Side-chain replacements in a minibinder against a Streptomyces zinc finger protein

An exposed isoleucine, a hydrophobic side chain among charged neighbours, marks the binding site on the target, a zinc finger DksA/TraR C4-type domain-containing protein from Streptomyces.

Target sequence: MGFPARVGHGEGMSFESSDTATSSDVAPPVAAARLTAHEARQRLEHERGSRLTQLRALDEAGPETDEHLKAAQREALERVLGEIDAAFGRVQDGSYGTCMSCAKPIPAERLEILPYVRFCVACQRRAG

The starting binder has 73 residues, forming two helices joined by a loop: MIARLKRQLLAKYKETIPLLAIHHKAGEMLYILPGGGDWRKTKREYRRAGRKINKVLAQMEELKAQLAVAEAQ

Here is the predicted structure of the unmutated complex.
Amino acid sequence: MGFPARVGHGEGMSFESSDTATSSDVAPPVAAARLTAHEARQRLEHERGSRLTQLRALDEAGPETDEHLKAAQREALERVLGEIDAAFGRVQDGSYGTCMSCAKPIPAERLEILPYVRFCVACQRRAG
Amino acid sequence: MIARLKRQLLAKYKETIPLLAIHHKAGEMLYILPGGGDWRKTKREYRRAGRKINKVLAQMEELKAQLAVAEAQ
Repeated sequence: MGFPARVGHGEGMSFESSDTATSSDVAPPVAAARLTAHEARQRLEHERGSRLTQLRALDEAGPETDEHLKAAQREALERVLGEIDAAFGRVQDGSYGTCMSCAKPIPAERLEILPYVRFCVACQRRAG
Repeated sequence: MIARLKRQLLAKYKETIPLLAIHHKAGEMLYILPGGGDWRKTKREYRRAGRKINKVLAQMEELKAQLAVAEAQ
């Protein structure tokens, strides 16, 4: 579950490693959690601005457009804006990028295109 | 000229309606599609629709600016 912060004995086992091929050059940029938070905020700001602009344009459309269709599109935009607001909260509290149901990391490629998602694909499909 | 600009602006609003529907549906599908070809195809559709929306919105902003100038004269 957690990682104990009190580690002081890792140095003595470096030569007993069983995987020498991946030891030095495969350090993942996991510290990019700080970088991911900054990038996440930028993407969320971009998405929010785009959706607000789309919402404004929809509101300025005249009555010649199907009012039921406009209402459905407005509702969809407002729903996404709500998800974006919630995602800003997760960036703020440090939980961004992990599935809120199973706690596994959400693939970066998905967050790149949908920065406001709360769940991994498996959990999203179960919730429906 | 004012009437023409207003008709053009209305036509641009009408162009955004189907694009918004495509973009939203693709976004919902991206949320539940596993990786692979279907996901990549849907991502391309999502991005393409988004770019088209942005282009139409920029055209609408230009028309609004022209209309404001015309109405001030």

All structures and effects on binding come from a computer model, not from measurement. Each candidate is compared with the parent, the best design so far, and all replacements are in the binder.

Q: Leu10, in the binder's first helix, rests against target Glu64. What does p.Leu10Phe do?

A: It is predicted to be harmless, and the parent stays. The ring only grazes target Gly62 and Glu64, so its extra bulk probably finds little to cover.

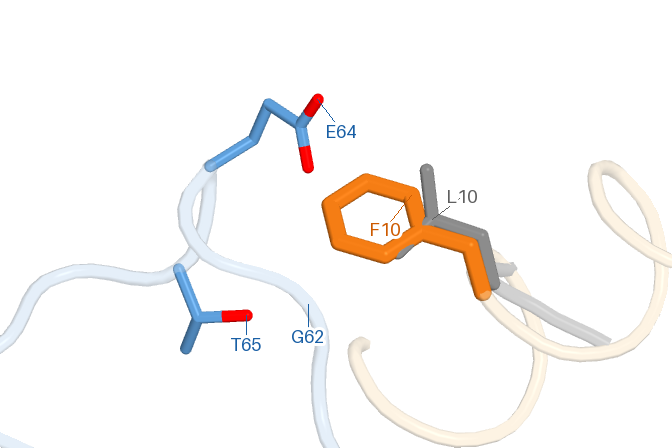
The p.Leu10Phe replacement near target Gly62, Glu64 and Thr65, with the old side chain gray, the new one orange and target residues blue. The close-ups each come from a single predicted structure, whose polar contacts are dashed; the discussion ignores those that don't recur across predictions.

Q: Binder Arg4, early in the first helix, has no lasting contact with the target. How does p.Arg4Met fare?

A: Predicted binding is unchanged, and the replacement is dropped. Methionine makes no lasting contact either. A salt bridge from binder Lys43 to target Glu109 disappears at no evident cost.

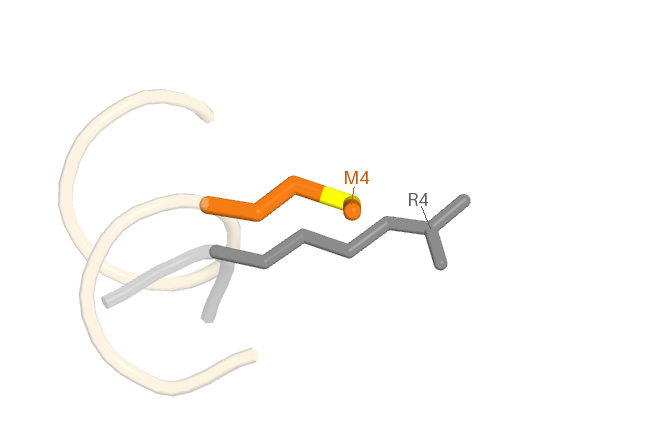
The p.Arg4Met replacement, with no target residue close enough to draw.

Q: Gly35, in the binder's loop, brushes target Arg110. What follows from p.Gly35Gln?

A: It is predicted to boost binding, and this candidate becomes the parent. Glutamine hydrogen-bonds to target Glu109. Binder Tyr31 also trades a hydrogen bond to the backbone of target Arg118 for one to Glu83, and settles against target Leu114 and Tyr116, while binder Lys43 and Tyr46 lose contacts. This rearrangement may matter as much as the glutamine's own bond.

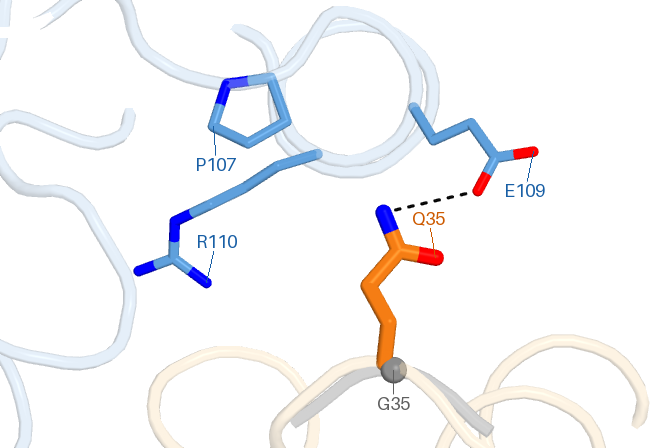
The p.Gly35Gln replacement beside target Pro107, Glu109 and Arg110.

Q: Tyr46, in the binder's second helix, hydrogen-bonds to target Arg51 and lies against Ile113. What is the effect of p.Tyr46Trp?

A: The candidate is predicted to bind more weakly and is discarded. Tryptophan still meets target Ile113 but loses the bond to Arg51, suggesting that the tyrosine hydroxyl is worth more here than a larger ring.

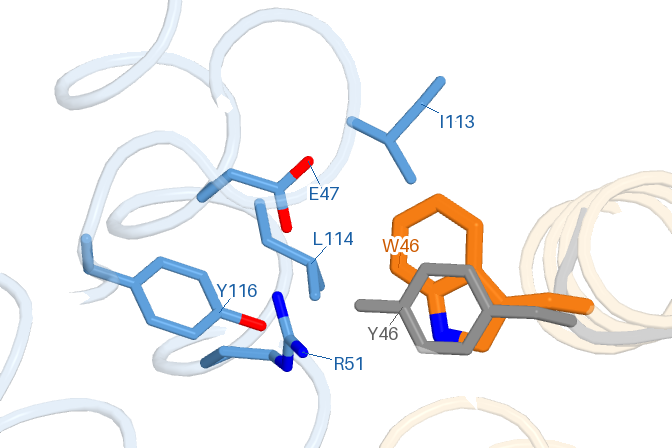
The p.Tyr46Trp replacement with target Arg51, Ile113 and Leu114.

Q: Binder Arg47, in the second helix, forms a salt bridge with target Glu112 and leans on Ile113. What happens when p.Arg47Glu reverses its charge?

A: The prediction is level, so arginine stays. Glutamate loses the bridge but still leans on target Ile113, which suggests the charge pair is dispensable.

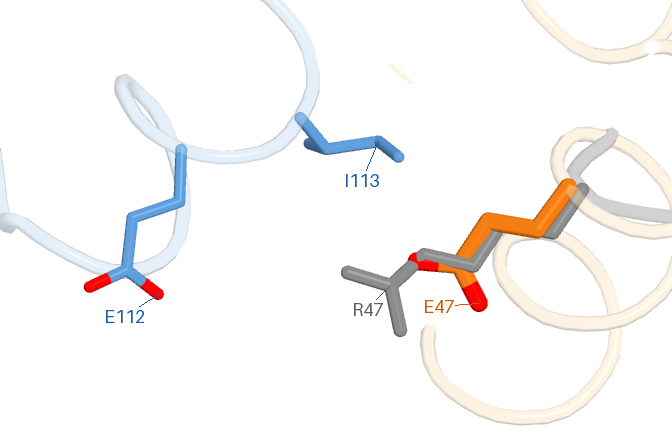
The p.Arg47Glu replacement beside target Glu112 and Ile113.

Q: Binder Trp39, in the second helix, lies against target Glu109. How does p.Trp39Tyr compare?

A: It is predicted to be harmless and is not adopted. Tyrosine keeps the contact and adds a hydrogen bond to target Glu109, which also regains its bridge with binder Lys43. These gains may merely offset the smaller ring.

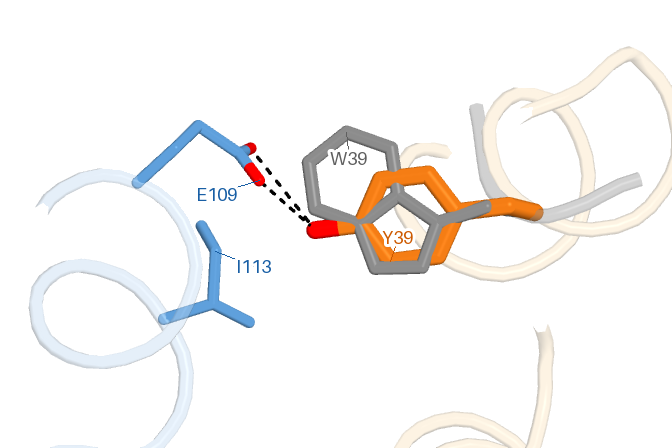
The p.Trp39Tyr replacement near target Glu109 and Ile113.

Q: Binder Tyr31, late in the first helix, hydrogen-bonds to target Glu83 and, through its backbone, to Arg110. It also nestles against target Leu114, Tyr116, Val117 and Gln124. What does p.Tyr31Lys do?

A: It is predicted to strengthen binding and is carried forward. Lysine forms a salt bridge with target Glu83 and stays against Gln124, giving up the ring's other contacts. Pairing with the acid apparently outweighs the lost packing.

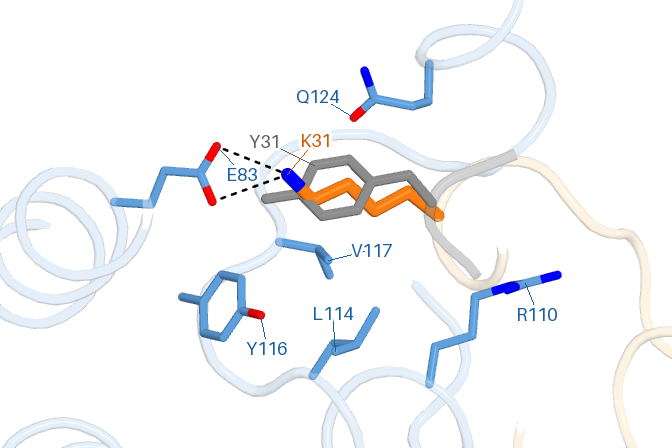
The p.Tyr31Lys replacement among target Glu83, Arg110, Tyr116 and Gln124.

Q: Binder Tyr13, in the first helix, covers target Ala57, Glu60 and Ala61 and hydrogen-bonds to Glu60. Binder Lys31 pairs with target Glu83 and touches Gln124. What comes of p.Tyr13Arg with p.Lys31Tyr?

A: The pair comes out behind in the prediction and is dropped. Binder Arg13 bonds to the backbone of target Glu60 but leaves Ala57, while binder Tyr31 swaps the salt bridge for a hydrogen bond. The previous candidate points to the lost bridge as a likely cause, and the arginine's share is unknown.

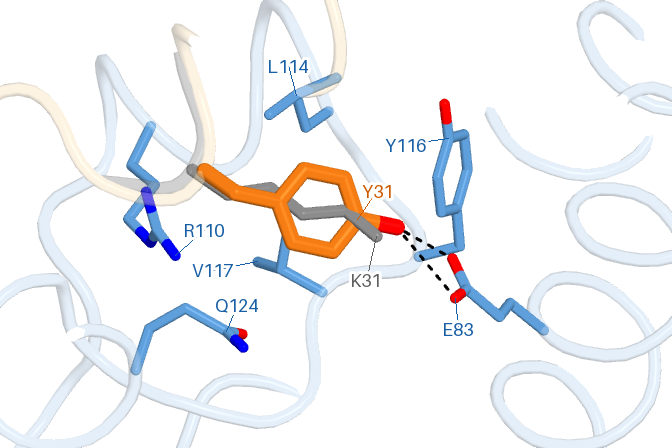
The p.Lys31Tyr replacement among target Glu83, Leu114, Tyr116 and Gln124.

Q: Binder Arg4 still has no steady partner on the target. What does p.Arg4Met do in the present parent?

A: Predicted binding again holds level, probably because neither side chain engages the target. The parent stays.

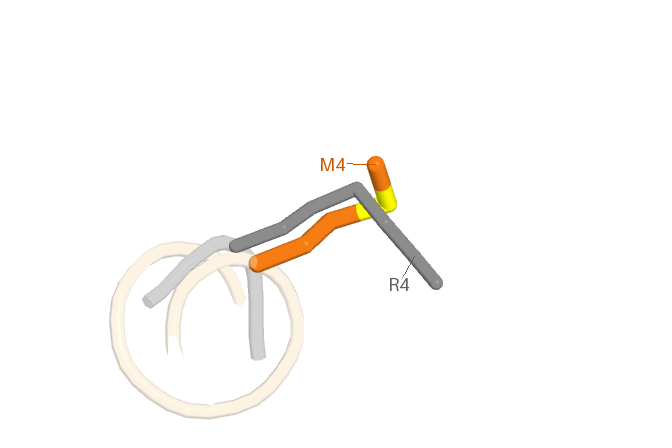
The p.Arg4Met replacement, with no target residue in drawing range.

Q: Binder Gln35 hydrogen-bonds to target Glu109, while binder Arg48, in the second helix, makes no stable contact. How does p.Gln35Gly with p.Arg48Glu fare?

A: Together they are predicted to be harmless, and neither is kept. Neither new residue holds on to the target, but binder Trp39 gains contact with target Arg110. The glutamine's bond thus seems inessential in this setting.

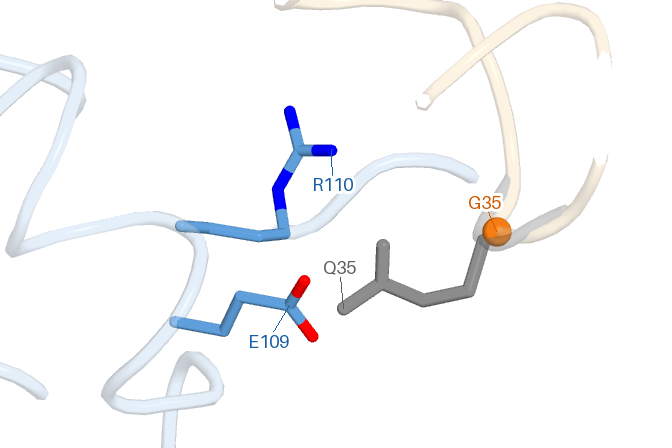
The p.Gln35Gly replacement beside target Glu109 and Arg110.

Q: Binder Trp39 still rests on target Glu109. What does p.Trp39Tyr do now that the parent carries Lys31?

A: The prediction is a tie, and tryptophan remains. Tyrosine again hydrogen-bonds to target Glu109, perhaps gaining little because water competes for such bonds.

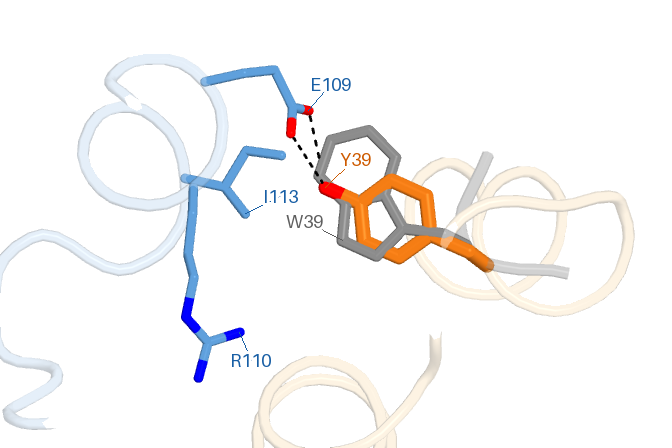
The p.Trp39Tyr replacement with target Glu109, Arg110 and Ile113.

Q: Binder Leu10 sits against target Glu64. What happens when p.Leu10Ala shortens it?

A: The replacement is predicted to be harmless and is not retained. Alanine scarcely reaches target Glu64, so this contact probably contributes little.

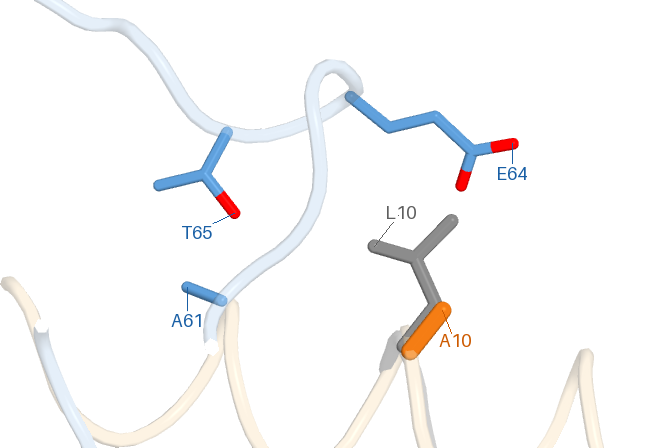
The p.Leu10Ala replacement near target Ala61, Glu64 and Thr65.

Q: In this parent, binder Arg47 leans on target Ile113. How does p.Arg47Lys compare?

A: Predicted binding is about the same, and the parent stands. Lysine only skims target Ile113, another sign that this position is tolerant.

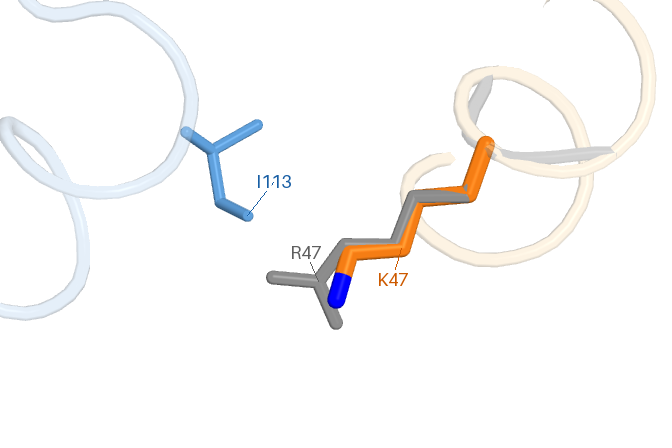
The p.Arg47Lys replacement beside target Ile113.

Q: Binder Lys31 pairs with target Glu83 and touches Gln124, while Pro34 in the binder's loop grazes target Val121 and Arg125. What follows from p.Lys31Asp with p.Pro34Val?

A: The combination is predicted to diminish binding and is rejected. Aspartate bridges to target Arg110 instead of Glu83, binder Leu30 loses its backbone bond to that arginine, and valine grazes what proline did. Losing the positive charge is a plausible cause, though neither replacement is tested alone.

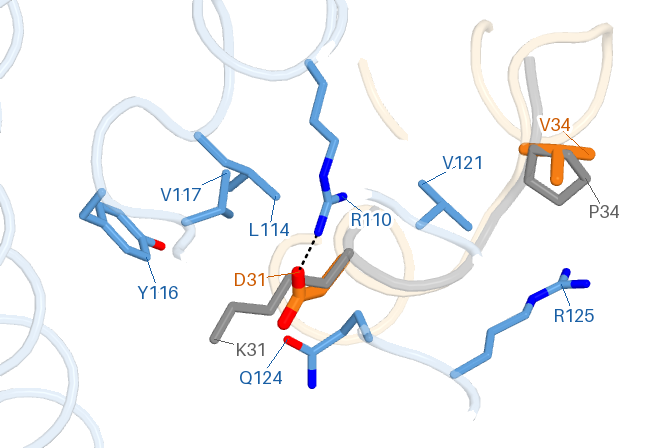
The p.Lys31Asp and p.Pro34Val replacements with target Arg110, Val121, Gln124 and Arg125.

Q: Binder Tyr13 covers target Ala57, Glu60 and Ala61, and binder Gln35 bonds to target Glu109. What is the effect of p.Tyr13Val with p.Gln35Lys?

A: The candidate draws level in the prediction and is set aside. Valine reaches only target Ala61, while lysine forms a salt bridge with target Glu109. A loss and a gain may cancel, or both may be unimportant.

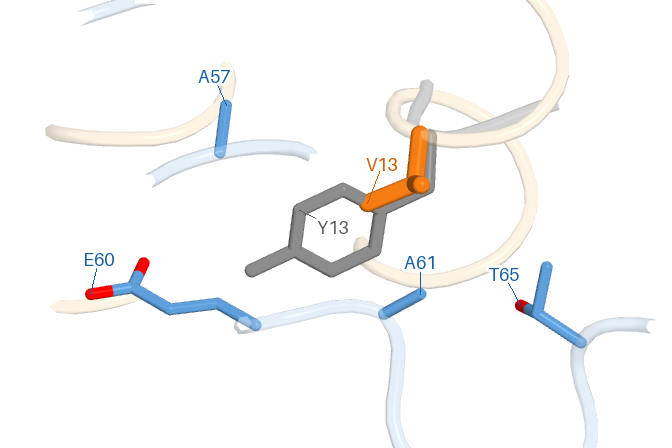
The p.Tyr13Val replacement near target Ala57, Glu60 and Ala61.

Q: Binder Leu20, in the first helix, fits against target Gln54, Leu58 and Gln73. What does p.Leu20Ile do?

A: It is predicted to weaken binding, so leucine stays. Isoleucine meets the same residues, and the backbone bond to target Gln73 moves from binder Ala21 to Ile17. The contacts do not clearly explain the loss, though branching nearer the backbone may fit less well.

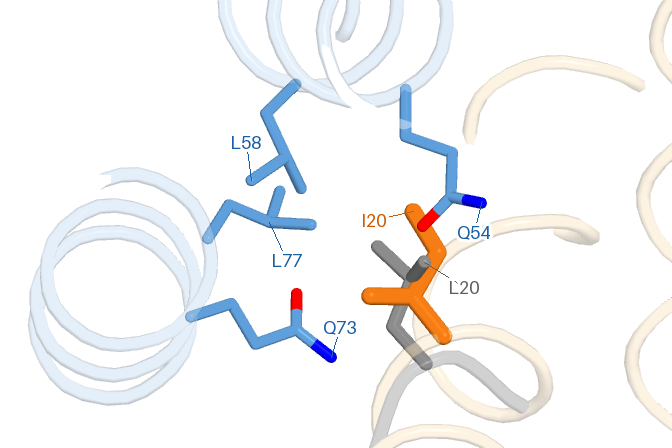
The p.Leu20Ile replacement among target Gln54, Leu58, Gln73 and Leu77.

Q: Binder Lys31 bridges to target Glu83 and lies along Gln124. How does p.Lys31Arg fare?

A: It is predicted to be harmless, and the parent keeps lysine. Arginine preserves both interactions, supporting the idea that a long, positive side chain suits this spot.

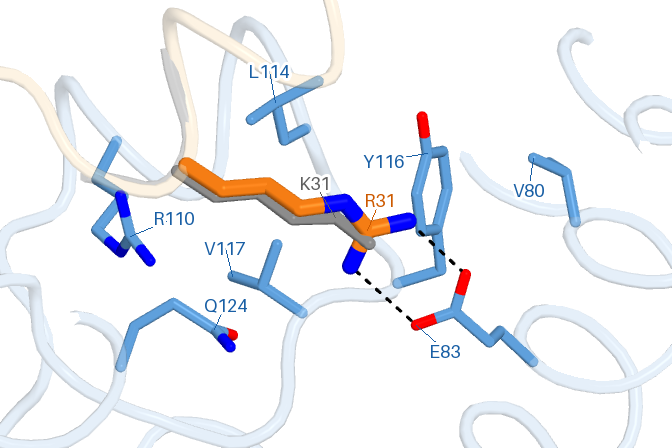
The p.Lys31Arg replacement with target Glu83, Arg110 and Gln124.

Q: Binder Leu10 touches target Glu64, and binder Gln35 bonds to target Glu109. What comes of p.Leu10Ala with p.Gln35Gly?

A: Predicted binding hardly moves, and neither is adopted. Both interactions vanish, with glycine just brushing target Arg110, so this parent appears to depend on neither.

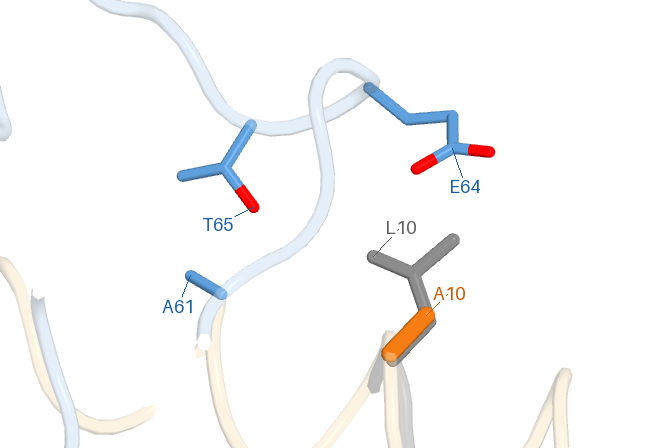
The p.Leu10Ala replacement beside target Ala61, Glu64 and Thr65.

Q: Binder Thr16, in the first helix, has no lasting target contact, and binder Met60, in the second, grazes target Ala57. What follows from p.Thr16Leu with p.Met60Ile?

A: The candidate is predicted to bind more tightly and becomes the parent. Leucine now brushes target Ala57, while isoleucine makes no steady contact. These contacts explain little. Leucine may favor the helix more than threonine does, but neither replacement can be credited alone.

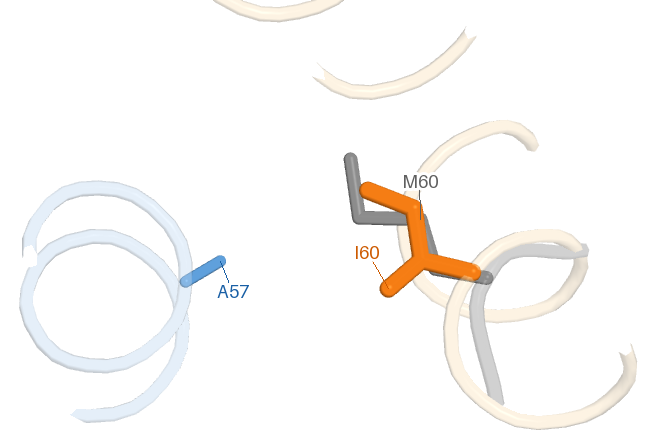
The p.Met60Ile replacement near target Ala57.

The best design overall carries p.Thr16Leu, p.Tyr31Lys, p.Gly35Gln and p.Met60Ile. Its interface is modelled with confidence, and it is predicted to bind far more tightly than the starting design.

Final sequence: MIARLKRQLLAKYKELIPLLAIHHKAGEMLKILPQGGDWRKTKREYRRAGRKINKVLAQIEELKAQLAVAEAQ

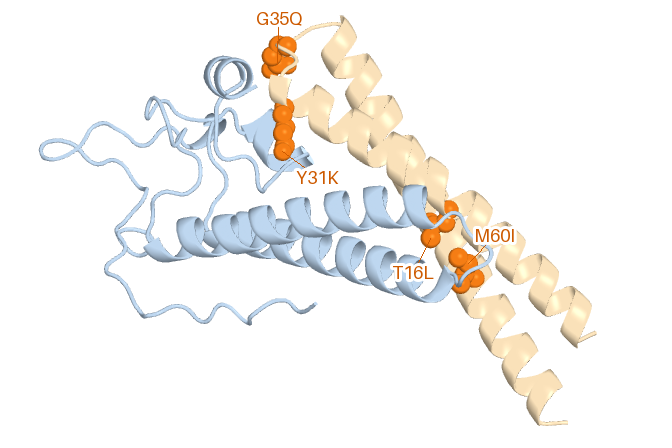
The final complex, with the target pale blue, the binder pale orange and side chains that differ from the start as orange spheres.

Against this target, the predictions favor a long, positive side chain at binder position 31, lysine or arginine, to pair with target Glu83. They favor tyrosine at 46, bonding to target Arg51 while covering Ile113 and Leu114, and leucine at 20, against target Gln54, Leu58 and Gln73. Leucine at 16 and isoleucine at 60 are favored as a pair. Glutamine at 35 is predicted to be helpful when introduced but appears replaceable later, and binder positions 4, 10, 39 and 47 tolerate the replacements tried.

The predictions argue against tryptophan at 46, isoleucine at 20, and tyrosine or probably aspartate at 31. At positions 20 and 46, even a close chemical relative is predicted to be harmful.